Mutating a nanobody against a halobacterial flavin reductase family protein

A surface that mixes charged side chains, hydrophobic patches and exposed backbone poses a chemical problem: a binder must cover the nonpolar groups while compensating the polar ones for the water they lose. The site examined here, on a flavin reductase family protein from Halobacteria, was such a surface. All structures and outcomes below were computed predictions, and none was measured experimentally.

Target sequence: MVSGDDFRTTLGTFATGVTVVTFTLDGDDHALTVNSFTSLSLDPPLVLWNCDVDASSHDLLEKADNYAVNILTEDQEELSTRFAGQHHEMDDPFEGIDLFRSETGAPIFEDTLAYLDCTIDARHEGGDHTIFVGRVEDAAVQNPDEQPLIFFRGNYEELAE

Starting nanobody (VHH): QVQLVESGGGVVQPGRSLRLSCAASGFTVNDYYMGWYRQAPGKQRELVASIAAGSDRTYYADSVKGRFTISRDNSKNTMYLQMNSLKPEDTAVYYCAKFDWSGYSELKAVWGQGTQVTVSS

In silico complex, binder last:
Amino acid sequence: MVSGDDFRTTLGTFATGVTVVTFTLDGDDHALTVNSFTSLSLDPPLVLWNCDVDASSHDLLEKADNYAVNILTEDQEELSTRFAGQHHEMDDPFEGIDLFRSETGAPIFEDTLAYLDCTIDARHEGGDHTIFVGRVEDAAVQNPDEQPLIFFRGNYEELAE
Amino acid sequence: QVQLVESGGGVVQPGRSLRLSCAASGFTVNDYYMGWYRQAPGKQRELVASIAAGSDRTYYADSVKGRFTISRDNSKNTMYLQMNSLKPEDTAVYYCAKFDWSGYSELKAVWGQGTQVTVSS
């Protein structure tokens, strides 16, 4: 039996980028920080990420039609920690953040490394998480000269110069 | 049980220094990304400084760069915030946080109860 600590420690050695997943439901914008993002398919263009069924956003995502994946730059650690729990203590977690919308209506952060604007294509049960498969309707690299925010061993990191 | 206990807050005059402590139990501070946050009256909680797991890599908000220093002492399992050249704008409740990240969506944060820092003449 794999212990929770051994599992977490082992998973942490797989370095990832960091994303903020944003979506709209009933005229309200929502966001949560995610590093379980991965590509899935080229044709059709699909991505996925996993949401804890106990997350506050999970019930909203079951009803939503869209999301955007906002890939963060190395300078955007504050955005990551904001939507990783801090936002539950805020009256307006989007205050001071410039947003735009593309094909699906999901909010997209203006100043990130890149974004993918998605419709929700499928939902799959995965233990204590739901897999949200997104069909990519629009995508762009917004700041091609910036470096990504990295997550490794439970820690924010940067690429070496 | 995971616990974070802040201490070292108080009332000080502008230009003075304070050192905040975040004593941790139930986990090893060096193993986790940790940070100091603050919340001033009528404002939202904001990140002040953070320190990387297992290294000396740090981050500081622009408003505190050059004045505040985050550190940890692994032998005491304690994180610190050294606050120099304090200004009235630094008046807030200061919270330490431990972030538990299991490679997926919502980051699980554990907060302390906070310690009040008041900078006034």

Residues were numbered sequentially along each chain, without an antibody numbering scheme. Each round mutated the best design so far, called the reference, and was compared with it.

1. The R57Y and S105F variant was predicted to be about as able to bind as the starting design. In CDR2, position 57 gave up its salt bridge to target E157. In CDR3, F105 packed against target S36 and H129 and made backbone hydrogen bonds with N35 and S36, and the pose shifted. Gain and loss may have cancelled, and neither mutation was kept.

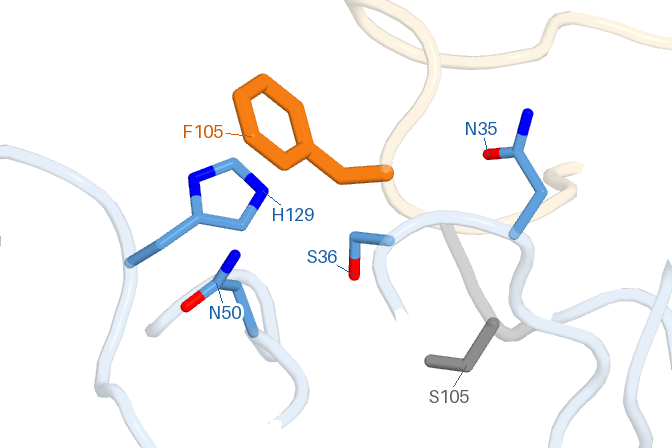
S105F near target N35, S36 and H129, with the old binder laid onto the new pose, the old side chain gray, the new one orange and target residues blue. Each close-up shows one of several predicted models, with close polar atoms joined by dashes; the text goes by what most predictions agree on, which may be fewer bonds.

2. Predicted affinity for A52S was essentially unaltered. Alanine and serine alike only grazed target N155, so the added CDR2 hydroxyl apparently found no useful partner.

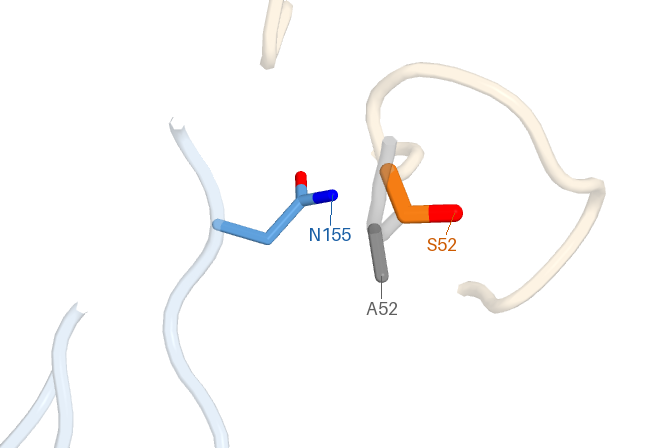
A52S beside target N155.

3. With E106L, the complex was expected to form about as readily. Leucine rested against target L32, T33 and V34, where glutamate had made little contact. The extra CDR3 packing brought no evident benefit, and the starting design remained the reference.

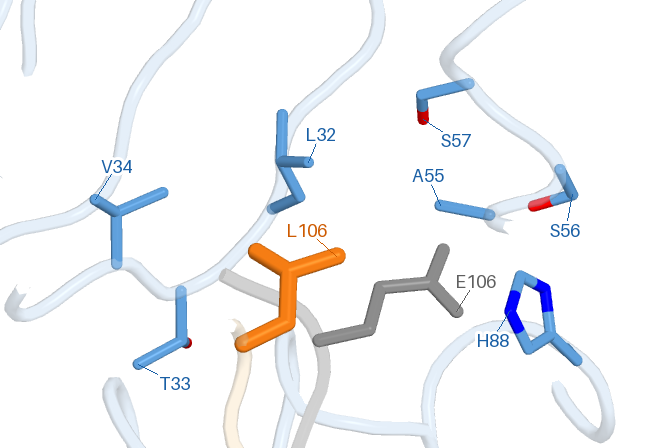
E106L near target L32, T33 and V34.

4. Y33F left the modelled binder about as able to bind. The CDR1 ring stayed against target Y156 but lost its hydrogen bond and packing with E77, suggesting that the hydroxyl added little here. Tyrosine was retained.

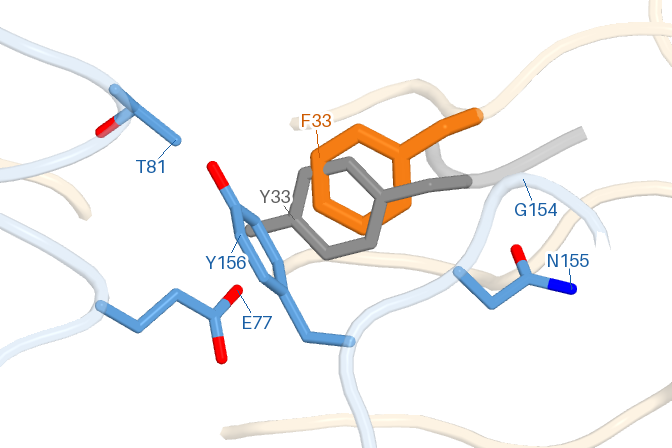
Y33F with target E77, T81 and Y156.

5. Predicted affinity for A53R was improved, and the variant became the reference. Position 53 in CDR2 kept its backbone hydrogen bond to target N155, while arginine added packing on G154 and N155 and a hydrogen bond to the R153 backbone. Its length and donor groups probably let it engage more of this target loop than alanine could reach.

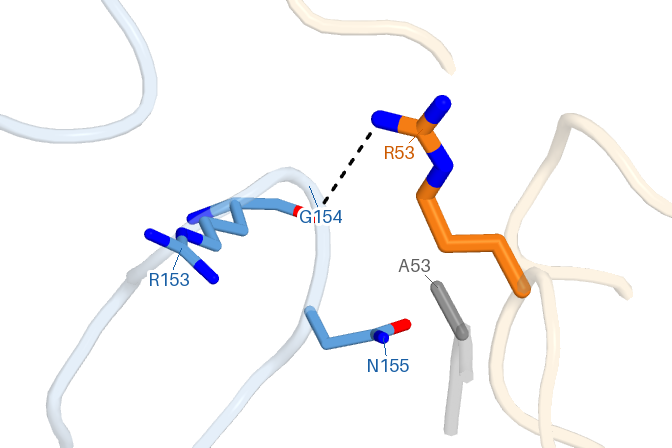
A53R beside target R153, G154 and N155.

6. After S102N, the complex was predicted to form far less readily. Both side chains scarcely met the target, so their own contacts did not explain the loss. Nearby, binder W101 left target V34 and binder S105 lost its hydrogen bond to the target N50 backbone, suggesting a disturbed CDR3 conformation.

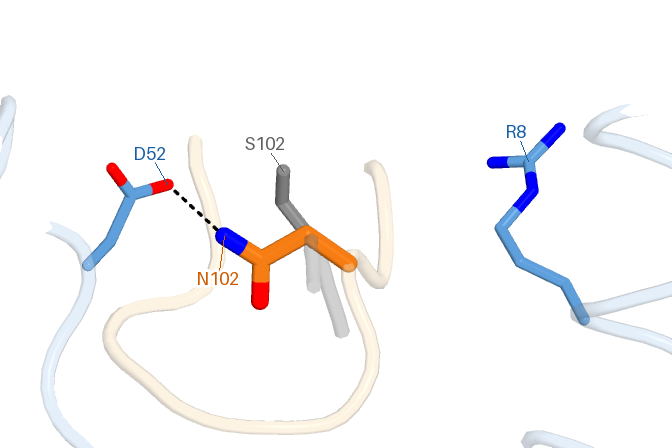
S102N with target R8 and D52.

7. Together, S105E and A109P were predicted to leave the binder less able to bind. Serine had hydrogen-bonded to target N35, S36 and N50, whereas glutamate lay near the like charge of D52. Proline made no lasting contact where alanine had brushed target A84 and G85. The pose shifted, and binder D100 lost its salt bridge to target R8. Repulsion plausibly contributed, although the two effects were not separated.

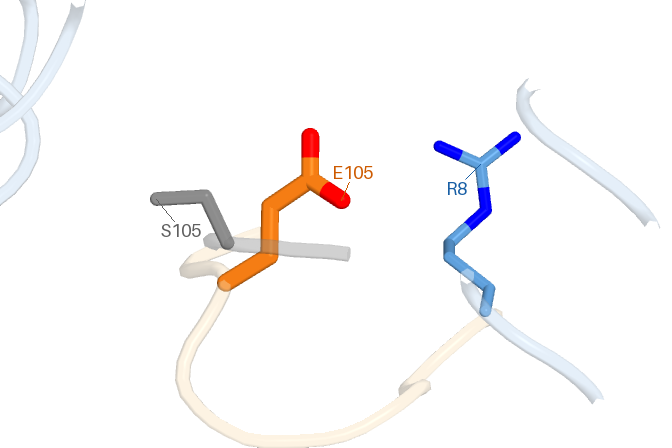
S105E and target R8, with the old binder laid onto the new pose.

8. Computed affinity for Y104G with E106I was compromised. Isoleucine packed against target V18, T33, V34, N35 and F151 but lacked glutamate's hydrogen bond to the D52 backbone. Glycine exchanged tyrosine's packing on target R8 and L11 for backbone hydrogen bonds to S36 and H129. The lost contacts, or a more flexible loop, may have outweighed the gains.

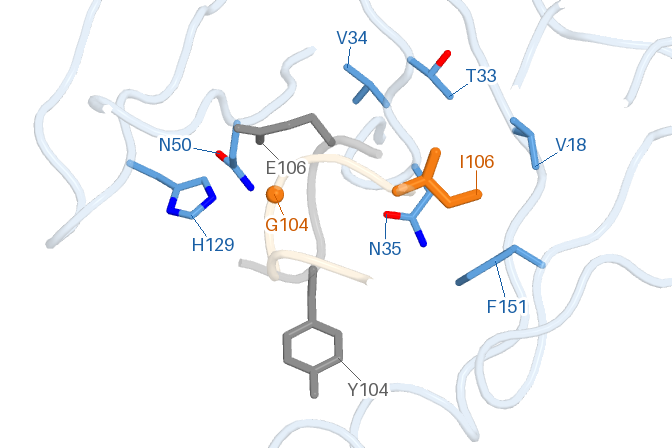
E106I and Y104G near target V18, V34, H129 and F151.

9. With F99V and Y104I, the complex was expected to form far more readily, and both joined A53R in the reference. Position 99 moved from target T81 and A84 to Y156, and position 104 from target R8 and L11 to F7 and H129. Binder framework residue Y37 also gained a hydrogen bond to target E77. The smaller, branched side chains may have fitted better against the target's rings, but neither could be credited alone.

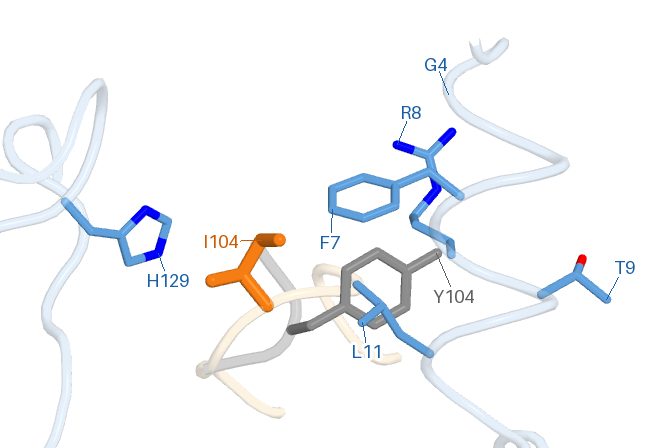
Y104I among target F7, R8, L11 and H129.

10. The S102W and G103W variant was predicted to be far less able to bind. The original small residues had lain at the edge of contact with target R8, and G103 also with target L11. The variant could not be placed reliably, so crowding by two indole rings, or loss of glycine's backbone freedom, remained conjecture.

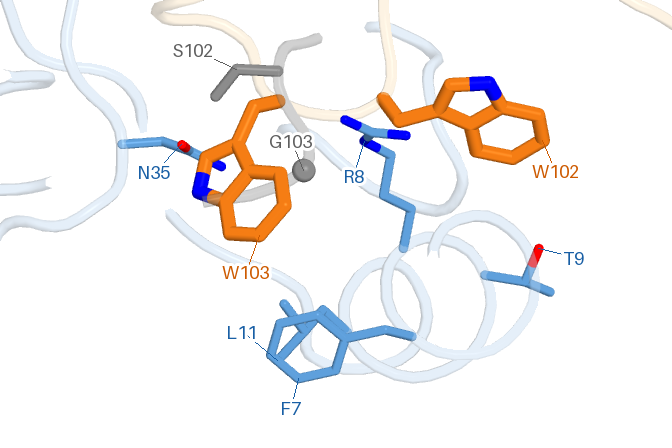
S102W and G103W with target F7, R8, L11 and N35.

11. Modelled affinity for R53S with I104Y was severely compromised. Serine hydrogen-bonded to target N155 but lost arginine's packing and its bond to the target R153 backbone. Tyrosine touched target H129 but no longer F7. Both mutations shed contacts, and either could have driven the decline.

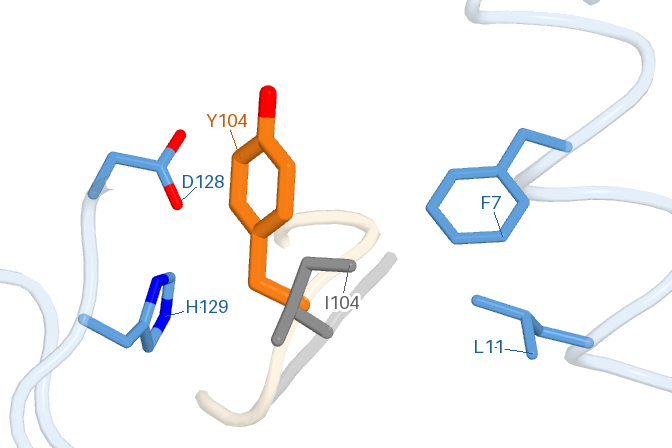
I104Y near target F7, L11 and H129.

12. After V99H and I104G, the complex was predicted to form much less readily. Histidine retained target Y156 and added T81, while glycine abandoned F7 and H129 and only skimmed N35 and S36. Lost hydrophobic packing at binder position 104 was a plausible cause, although a polar ring at 99 might also have been costly.

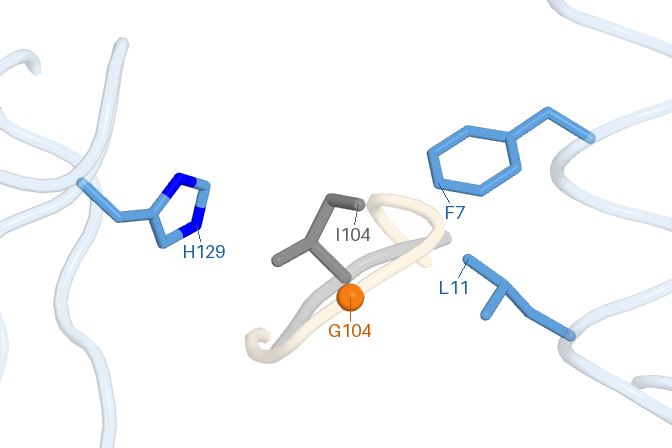
I104G with target F7, L11 and H129.

13. S105D was expected to leave the binder far less able to bind. Aspartate kept the backbone pairing with target N35 and gained a hydrogen bond to H129, but lost serine's bonds to S36 and the N50 backbone. Binder E106 also lost contact with target D52. A carboxylate cannot donate hydrogen bonds as a hydroxyl does, which probably mattered here.

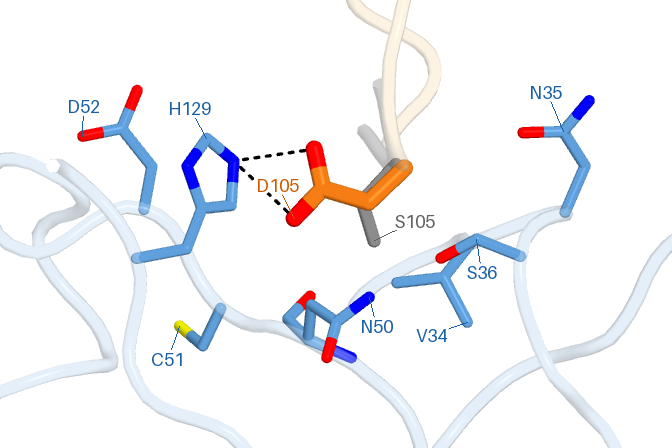
S105D among target N35, S36, N50, D52 and H129.

14. Predicted affinity for S105E alone was greatly reduced. Glutamate likewise bonded to target H129 and lost the bond to the N50 backbone, and its charge lay close to D52. Taken with the aspartate result, this suggested that the site tolerated acidic side chains poorly at either length.

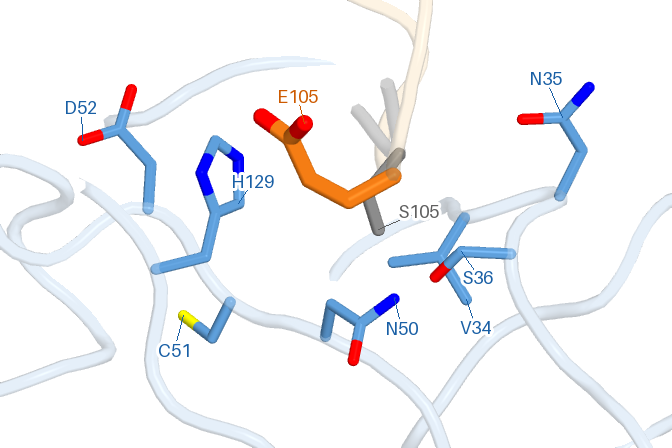
S105E among target S36, N50, D52 and H129.

15. With E106Q, the complex was expected to form less readily. Glutamine preserved the hydrogen bond to the target D52 backbone and removed the like-charge pairing, but traded packing on D52 for L32 and lost the bond to H129. The bonds of binder S105 also rearranged. In this reference, glutamate's contacts apparently outweighed its repulsion; it had lacked them in round 3, which may explain why leucine was tolerated then.

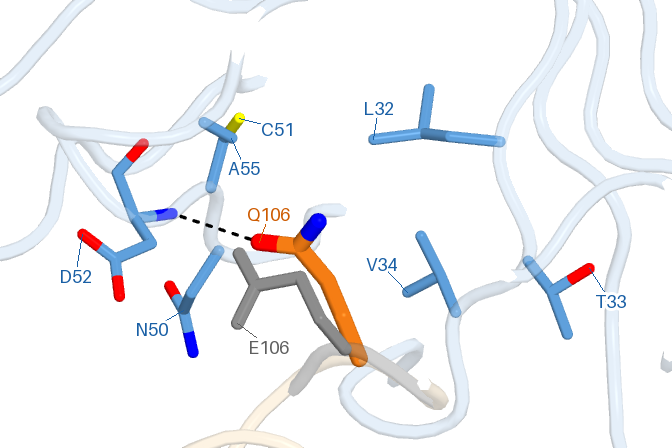
E106Q near target L32, N50 and D52.

16. The Y59H variant was predicted to be about as able to bind as the reference. Histidine lost tyrosine's hydrogen bond to target E157 and hardly reached E158, suggesting that this CDR2 bond was dispensable. The mutation was not kept.

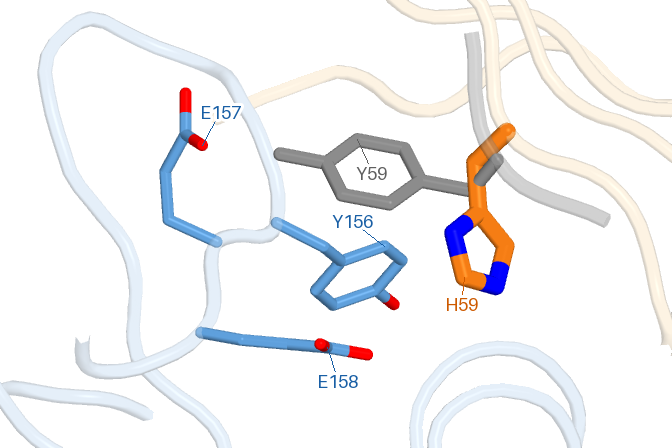
Y59H beside target Y156, E157 and E158.

17. Computed affinity for I104Y with S105T was severely compromised. Tyrosine packed on target L11 instead of F7 and H129. Threonine gained contacts with target H129 but lost the bond to the N50 backbone, and binder W101 lost its hold on target N35. The added bulk may have displaced CDR3, though neither mutation was tested alone.

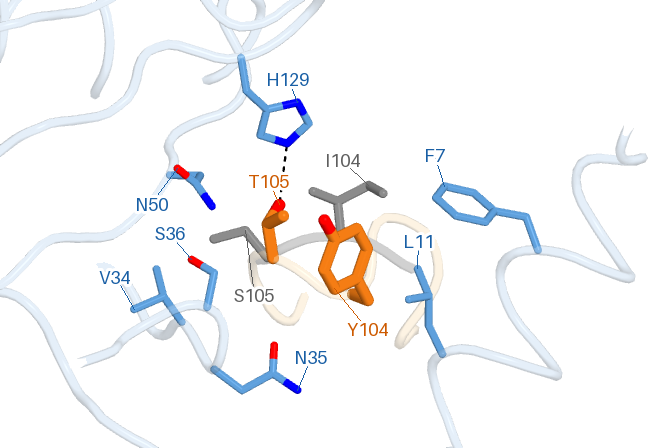
S105T and I104Y with target F7, L11, N35, N50 and H129.

The best design came from round 9. It carried A53R, F99V and Y104I and was predicted to bind far better than the starting nanobody, with a confidently modelled interface.

Final sequence: QVQLVESGGGVVQPGRSLRLSCAASGFTVNDYYMGWYRQAPGKQRELVASIARGSDRTYYADSVKGRFTISRDNSKNTMYLQMNSLKPEDTAVYYCAKVDWSGISELKAVWGQGTQVTVSS

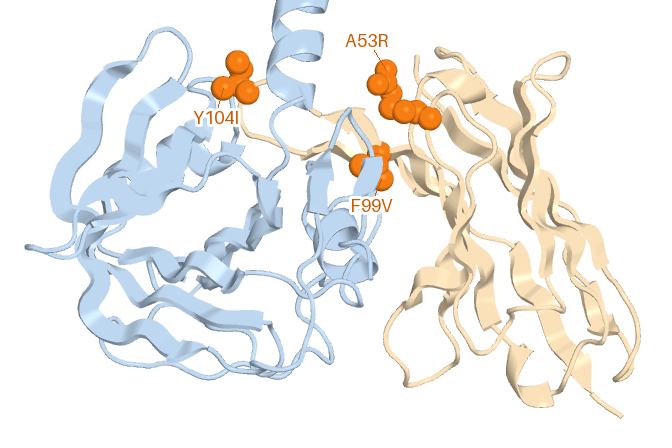
The final complex, with the target pale blue, the binder pale orange and the side chains changed by A53R, F99V and Y104I as orange spheres.

Overall, the predictions favored a closely fitted CDR3 supported by a long hydrogen-bond donor, arginine, at binder position 53 against target R153 to N155. Branched aliphatic residues were favored as a pair, V99 on target Y156 and I104 on target F7 and H129. Position 105 suited a small hydroxyl near target S36 and N50, and 106 suited a glutamate reaching target H129 and the D52 backbone. Binder W101 and L107 covered target N35 and F151, and binder Y37, Q44, R45 and L47 met the target helix spanning E77 to R82, although none of these was varied.

The predictions disfavored acidic residues at binder position 105, asparagine at 102, paired tryptophans at 102 and 103, and the combinations that put glycine or restored tyrosine at 104. Binder positions 33, 52 and 59 tolerated the modest substitutions tried. Extra contacts alone were not reliably rewarded, particularly when they came at the expense of the existing packing and hydrogen bonds of CDR3.